Reshaping a minibinder for a Bacteroidales HEAT repeat protein

The target is a HEAT repeat domain-containing protein from Bacteroidales.

Target sequence: MNLKTQLSKRIGMNQVRQLLLHVGGDEKSIKELYDLIFEEDVTTSFQALWVCTHLNEEDNRLLFDKQNQLIDLVMNSTHTGQRRILLNVLCRQPVPEEFRTDFLDFCLERMMSKQELPATQMLCMKLAYEMCRHIPELLQEYRNLIEIMEPDLLSPAVRAVRRNIYKAITKKRGILKQ

Starting binder: GFMDYDFEAMSPEQQRAFLKYWAKVFGLGEQVELSEEEWNSLNEEERAEALKEQYAVLKEFAEFLQ

Computed backbone of the complex, before any changes:
């Protein structure tokens, strides 16, 4: 049974482990997996992303040339779960020097949105920080934005990430585990 | 699986360990869980609410996969 057929049906963690053994170290199979992320069927797309979140560091690097497509997908997704897992995949990729400013604007908007779940707000805050942190003018604007977030209106998790980002700015460090 | 456990019956420490394990299983990774520094910055009431929020995220994932 091929990857598309397997991922079009609901799978569990045992099937994810078997798929990882099959595709691991095999560039062709990993690129087939990546292509399934862009299937119209949300179940196929979501489960391909789920498998991708388990790729080891070396195999995950093969996803890096798909970054623009992943960004387009997350910005156009109407599915909260799909957006969250896409943002998690994007957090495991390097932020290029010529990052997309439309993606920065998306993250800045969504980190402030009460319509997003706290986990999504946290991912957007971290991605926006990583895009801004090396450019002094953008970092200052980012700092101003997180400062106007009312702490009492934030969930505790988002509030804790906000405090940690202030510390990261002071210590000139990243916030994502790369 | 994830839905077989009574989350509300667990202690806060058990809840945190449970959520760390299942976040790893669901591929949500360390980016969505609080670091030790972030966790330590929360008081008891904030920790309880953060655990409930994380549980809701993982429950949504688990239900989508059912």
């Amino acid at each position: 049974m091929n990857l598309k057929t397997q991922l079009s049906k609901r799978i569990g963690m045992n099937q994810v482990r078997q798929l990882l053994l099959h595709v691991g170290g095999d560039e062709k199979s990993i690129k087939e997996l990546y292509d399934l992320i862009f299937e119209e069927d949300v179940t196929t797309s979501f489960q391909a992303l789920w498998v991708c979140t388990h790729l080891n560091e070396e195999d995950n690097r093969l996803l890096f040339d798909k970054q623009n497509q992943l960004i387009d997908l997350v910005m156009n997704s109407t599915h909260t779960g799909q957006r969250r897992i896409l943002l998690n995949v994007l957090c495991r990729q390097p932020v290029p020097e010529e990052f997309r400013t439309d993606f920065l604007d998306f993250c800045l908007e969504r980190m402030m949105s009460k319509q997003e779940l706290p986990a999504t707000q946290m991912l957007c805050m971290k991605l926006a920080y990583e895009m801004c942190r090396h450019i002094p003018e953008l970092l200052q604007e980012y700092r101003n934005l997180i400062e106007i977030m009312e702490p009492d209106l934030l969930s505790p998790a988002v509030r804790a990430v906000r405090r940690n980002i202030y510390k990261a700015i002071t210590k000139k460090r990243g916030i994502l585990k790369q | 699986g994830f839905m077989d456990y009574d989350f509300e019956a667990m202690s806060p420490e058990q809840q945190r360990a449970f959520l760390k394990y299942w976040a790893k299983v669901f591929g949500l990774g360390e980016q969505v869980e609080l670091s030790e520094e972030e966790w330590n910055s929360l008081n008891e009431e904030e920790r309880a609410e953060a655990l409930k929020e994380q549980y809701a995220v993982l429950k949504e994932f688990a239900e989508f996969l059912q």

All structures and binding effects described here come from computational prediction, not laboratory measurement.

Applied to the starting design, E49L/A50V is predicted to favor binding. Both swaps sit in the binder's fourth helix. Leu49 rests against the target's Pro156, as the glutamate did, while Val50 packs against Pro156 and Ala157, which the alanine only grazed. More nonpolar bulk plausibly suits this nonpolar patch. This candidate becomes the current lead.

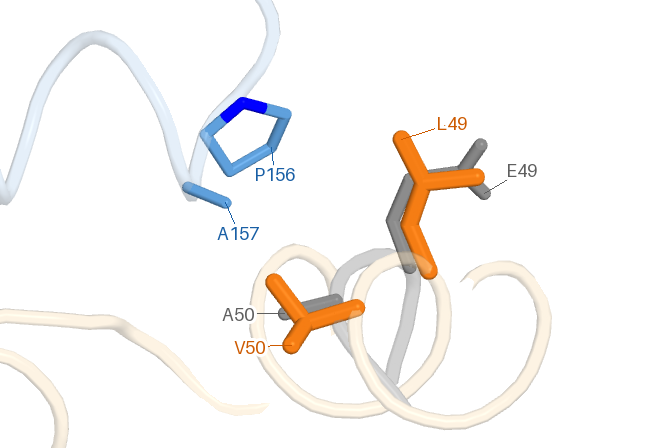
A50V and E49L beside the target's Pro156 and Ala157, with old side chains gray, new ones orange and target residues blue. Only one of the repeated predictions is pictured each time, with dashes for its possible hydrogen bonds; some don't hold up in repeat predictions, and the text doesn't count them.

For G29E/E30P/Q31S, the predicted effect on binding is favorable. In the binder's second helix, Glu29 gains a salt bridge to the target's Arg92, and Pro30 settles against Asn88, Cys91 and Arg92; their predecessors hardly reached the target. Ser31 trades the glutamine's contact with Leu123 for packing on Arg84 and hydrogen bonds to Asn88. Any of these could help, and all three swaps carry forward.

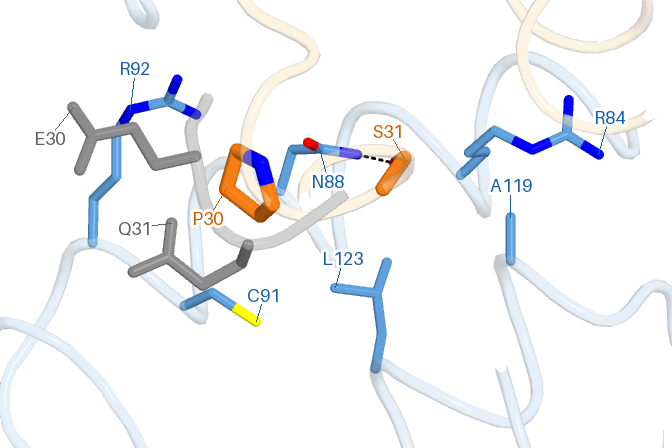
Q31S and E30P near the target's Arg84, Asn88, Cys91 and Arg92, with the old binder laid onto the new pose.

Predicted affinity drops sharply from the current lead's with V25A/L28F/L65E, and no reliable pose emerges. In the lead, Val25 packs on the target's Met13, Leu28 on Ile85, and Leu65 on Phe46 and Trp50. Putting a charge against those aromatic rings may be especially costly.

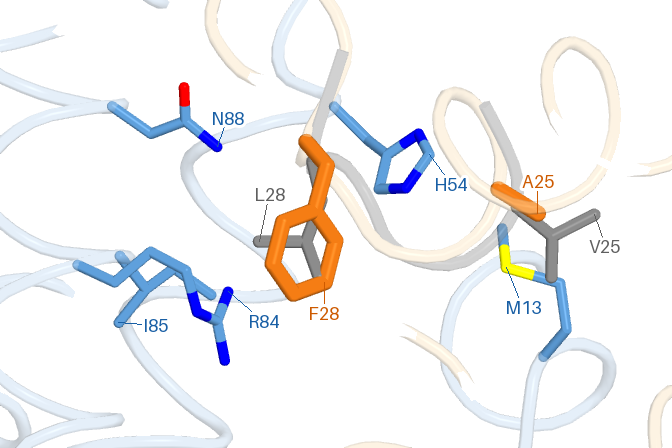
V25A and L28F with the target's Met13, His54 and Ile85.

The S31L/E53F/V57Y/L65I variant is expected to bind far less avidly than the current lead, and its placement is uncertain. Leucine cannot make Ser31's side-chain hydrogen bond to the target's Asn88. The new rings at 53 and 57 might also crowd the target near Pro118 and Arg84.

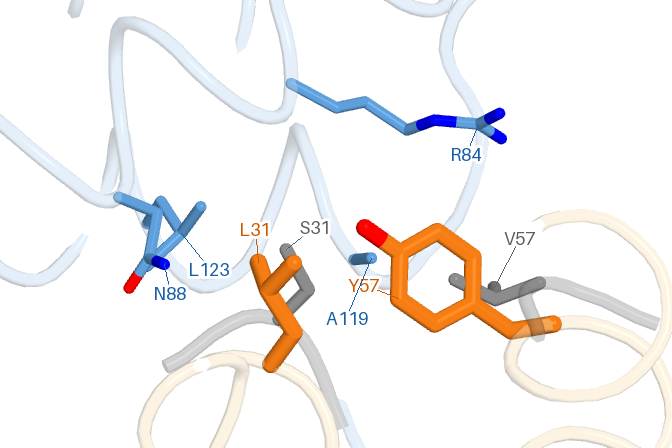
S31L and V57Y with the target's Arg84, Asn88, Ala119 and Leu123.

Applied to the current lead, L28F/E33R/E46D/E53Q strongly disfavors predicted binding, leaving no dependable pose. Leu28 again gives way to a bulkier ring, and the shorter Asp46 may struggle to reach the target's Arg159, the salt-bridge partner of Glu46.

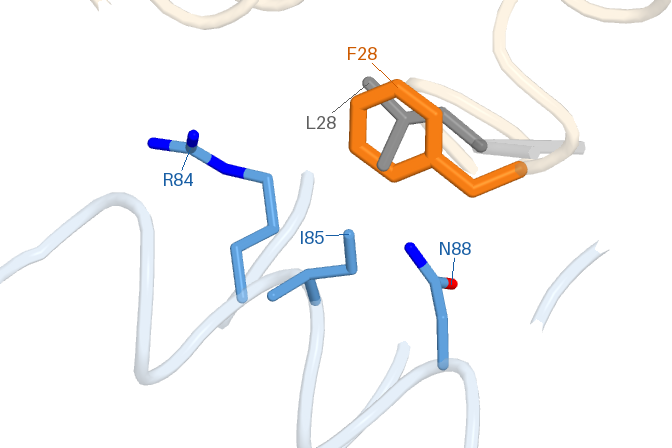
L28F with the target's Arg84, Ile85 and Asn88.

For S31H/E38L/L49V, the computed effect is highly unfavorable, with no settled binding position. Histidine may be too large for Ser31's place beside the target's Asn88. In the binder's third helix, leucine cannot reproduce Glu38's hydrogen bond to the target's Asn164.

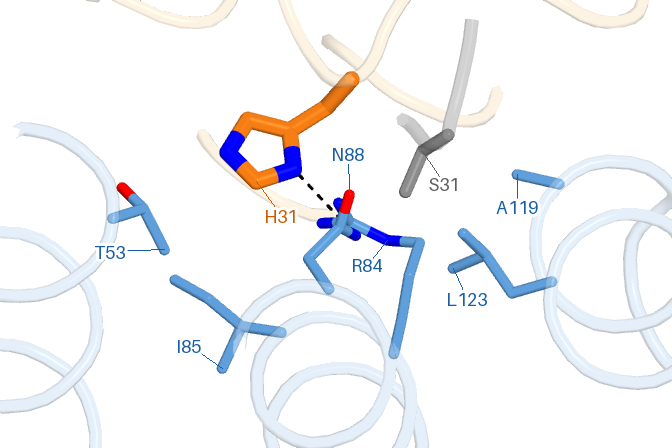
S31H with the target's Arg84, Ile85 and Asn88.

Modelled affinity falls far below the current lead's after L28K/E53R/E60S, and the pose becomes unreliable. These swaps add positive charge and remove Glu60's salt bridge to the target's Arg84, probably a poor match for an arginine-rich surface.

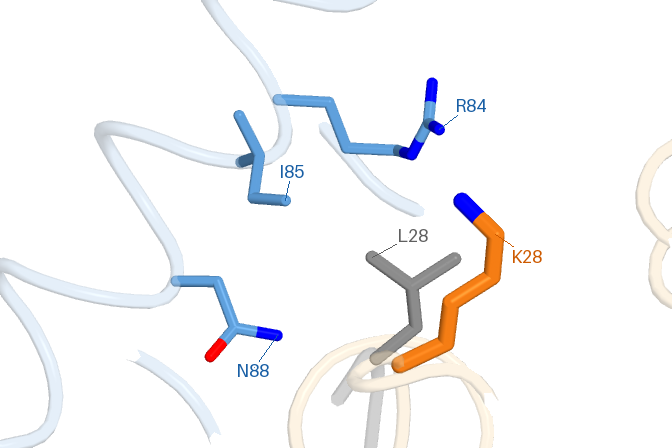
L28K with the target's Arg84, Ile85 and Asn88.

The F26I/L28V/E38Y/E46K variant is predicted to bind much more weakly than the current lead. It cannot be placed with confidence, so explanations are tentative. Lys46 would face the like charge of the target's Arg159, and Tyr38 may not fit where glutamate lies against Ala160, Val161 and Asn164.

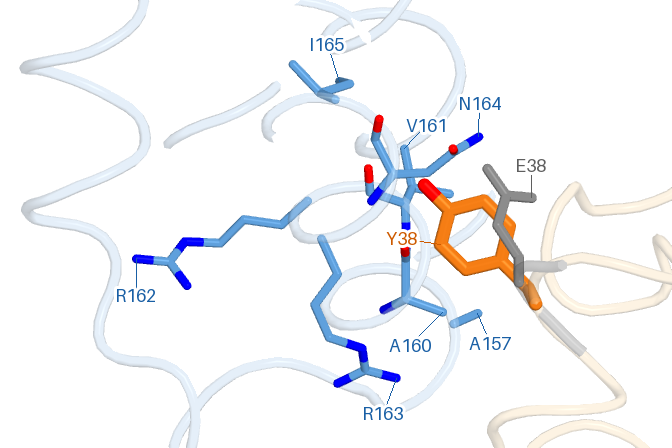
E38Y near the target's Ala160, Val161 and Asn164, with the variant laid onto the earlier design's pose.

Applied to the current lead, L42A/F61Y is computed to hurt binding badly, and yields no trustworthy pose. Alanine shortens a binder loop residue that leans on the target's Pro156. Tyrosine adds a hydroxyl where Phe61 nestles among Phe46, Trp50 and Ile85, possibly burying a polar group without a partner.

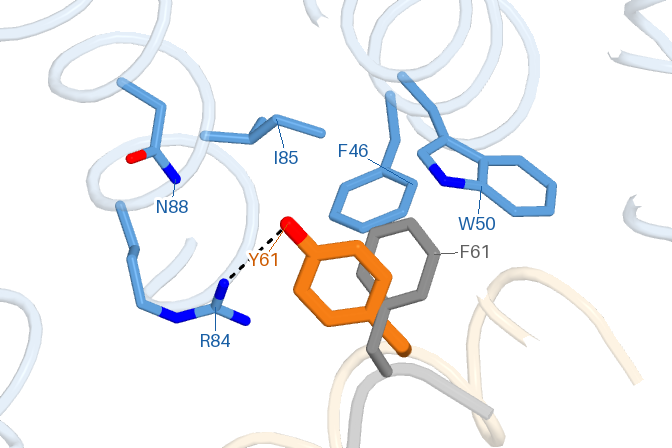
F61Y with the target's Phe46, Trp50 and Ile85.

For K24E/L65I, the predicted effect is unfavorable. Lys24 only brushed the target's His54, and Glu24 makes no stable contact. Ile65 keeps the leucine's partners, Phe46 and Trp50, and adds Gln47. However, the binder shifts, and although new contacts form elsewhere, Val25 loses its packing on Met13 and its backbone hydrogen bonds to Trp50 and His54.

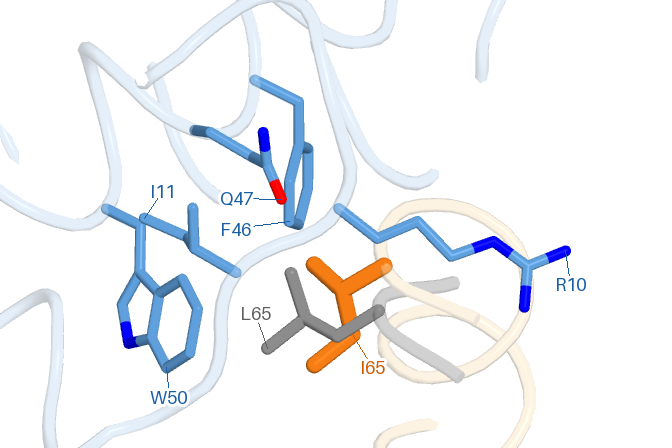
L65I with the target's Phe46, Gln47 and Trp50.

Predicted affinity rises above the current lead's following K24E/V25E/S35T/L49K. In the binder's first helix, Glu25 preserves the valine's Met13 packing and backbone hydrogen bonds while adding a salt bridge to the target's Arg17. That is the likeliest source of the gain, though it is not isolated. Glu24 and Thr35 remain at the fringe, and Lys49 still packs on Pro156, so that contact does not require a hydrophobic residue. All four swaps enter the lead.

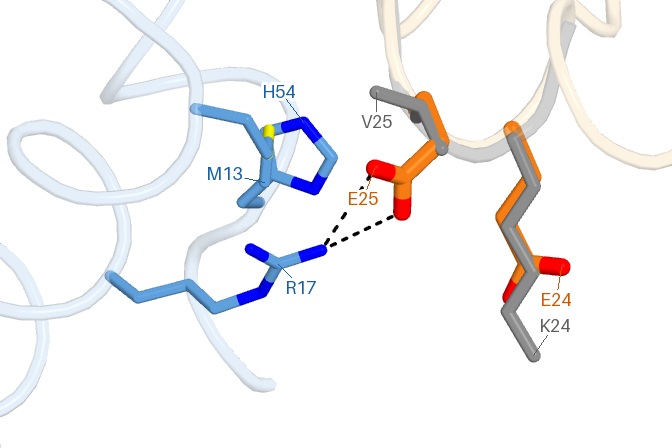
V25E and K24E with the target's Met13, Arg17 and His54.

The E25Q/L28G/L34F/L65F variant is expected to bind far less tightly than the current lead and has no convincing pose. Glutamine removes the charge paired with the target's Arg17, and glycine deletes the Leu28 side chain, which now rests on Arg84 and Asn88. Both phenylalanines enlarge leucines that already pack against the target.

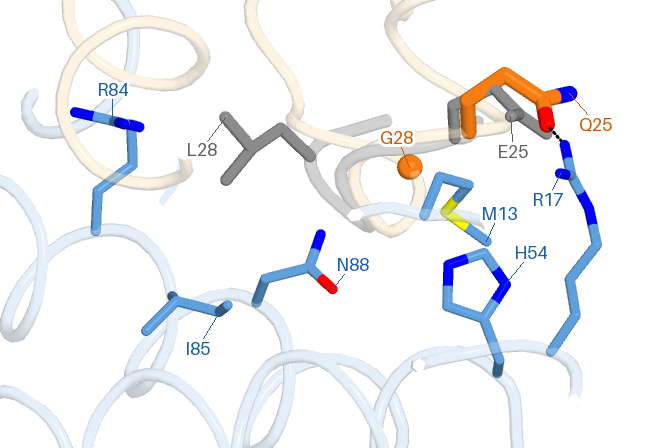
E25Q and L28G with the target's Met13, Arg17, Arg84 and Asn88.

Applied to the current lead, E29K/L34V/V57L/L65A heavily disfavors modelled binding. Lys29 forfeits the salt bridge to the target's Arg92. Val34 loses the leucine's contact with Met122 and scarcely reaches Ala157, while Ala65 keeps Trp50 but loses Phe46. Leu57 picks up Ala119, apparently too little to compensate.

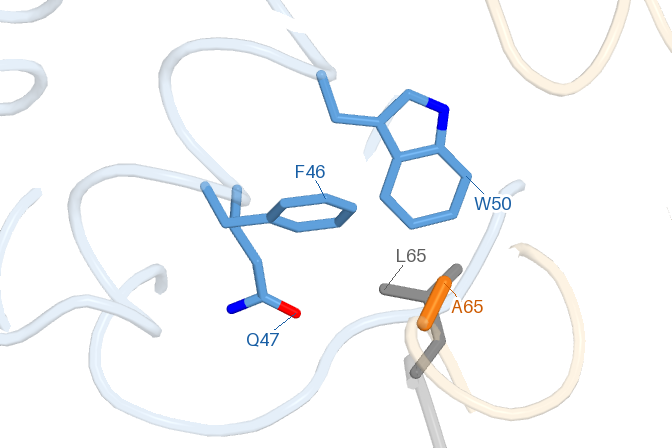
L65A with the target's Phe46, Gln47 and Trp50.

For E25S/K49R/E60D/L65F, the predicted effect is strongly unfavorable. Ser25 and Asp60 give up the salt bridges to the target's Arg17 and Arg84, and Phe65 meets Arg10, Phe46 and Gln47 but not Trp50. Arg49 and Asp60 find hydrogen bonds to the target's backbone, yet the binder moves and Glu29 parts from Arg92. The lost charge pairs may outweigh these gains.

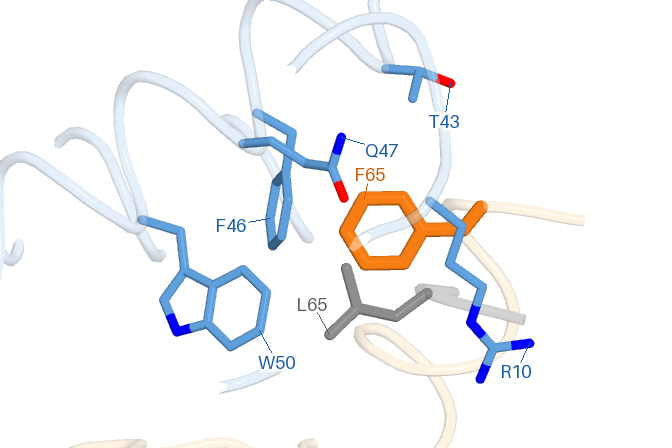
L65F with the target's Arg10, Phe46, Gln47 and Trp50.

Computed affinity plunges relative to the current lead with Y21R/L28Q/L34A/E53K, and no credible pose remains. Two packing leucines are lost, Arg21 adds positive charge near the target's Arg17, and Lys53 reverses the charge beside Pro118. Their separate effects cannot be untangled.

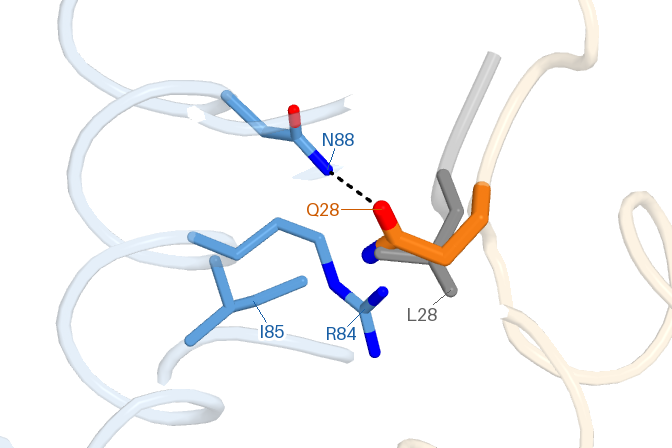
L28Q with the target's Arg84, Ile85 and Asn88.

The E29L/E37H/F61V variant is predicted to bind less avidly than the current lead. Leu29 and His37 drop the salt bridges to the target's Arg92 and Lys167, though the histidine packs on Asn164. Val61 holds Phe46 but appears too small to span Trp50 as well.

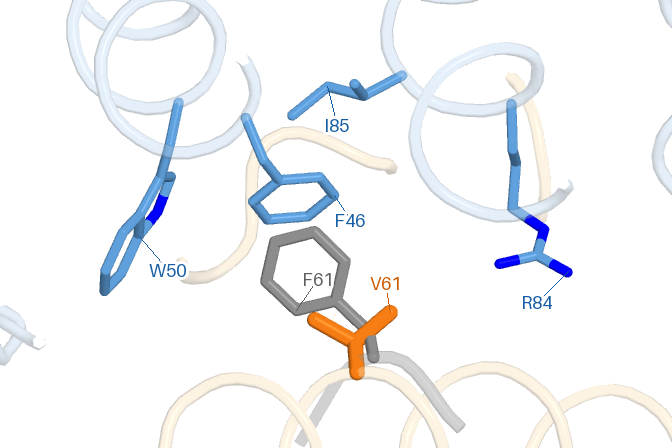
F61V with the target's Phe46 and Trp50.

Applied to the current lead, E33W/E37F/F64H is expected to weaken binding greatly. Trp33 finds no lasting contact at an already marginal position. Phe37 packs on the target's Asn164 and Lys167 but sacrifices the salt bridge. His64 loses the phenylalanine's hold on Phe46 and His79, suggesting that a smaller, more polar ring is a poor substitute.

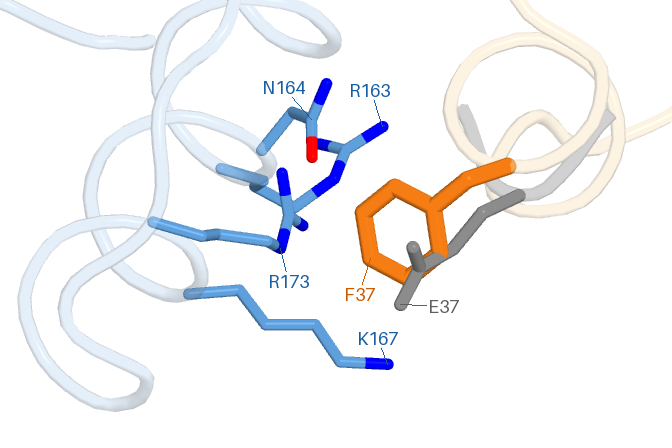
E37F with the target's Asn164 and Lys167.

The best design overall is the lead established by K24E/V25E/S35T/L49K, which also carries G29E/E30P/Q31S and A50V. It is predicted to bind far better than the starting design, with a confidently modelled interface.

Final binder: GFMDYDFEAMSPEQQRAFLKYWAEEFGLEPSVELTEEEWNSLNEEERAKVLKEQYAVLKEFAEFLQ

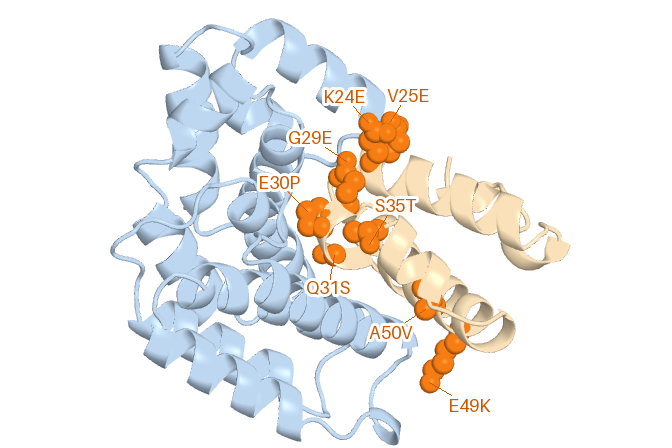
The final complex, with the target pale blue, the binder pale orange and side chains that differ from the start as orange spheres.

Because every candidate combines swaps, the lessons for individual positions are inferences. The predictions favor acidic side chains facing the target's basic ones: the binder's Glu25, Glu29, Glu37, Glu46 and Glu60 pair with Arg17, Arg92, Lys167, Arg159 and Arg84, respectively. They also favor Phe61, Phe64 and Leu65 on the target's aromatic patch around Phe46 and Trp50, and Leu34, Leu42 and Val50 around its Pro156 and Ala157.

Near the target's Asn88, the preferred binder residues are Leu28, Pro30 and a small, hydrogen-bonding Ser31, while Glu38 supplies both packing and a hydrogen bond at the target's Asn164. Position 49 accommodates leucine or lysine.

The predictions argue against neutralizing, shortening or reversing the paired glutamates, and against resizing or adding polarity to the residues on the aromatic patch. Replacing the binder's Leu28 or Glu53 also looks risky, since every candidate that does so lacks a reliable pose.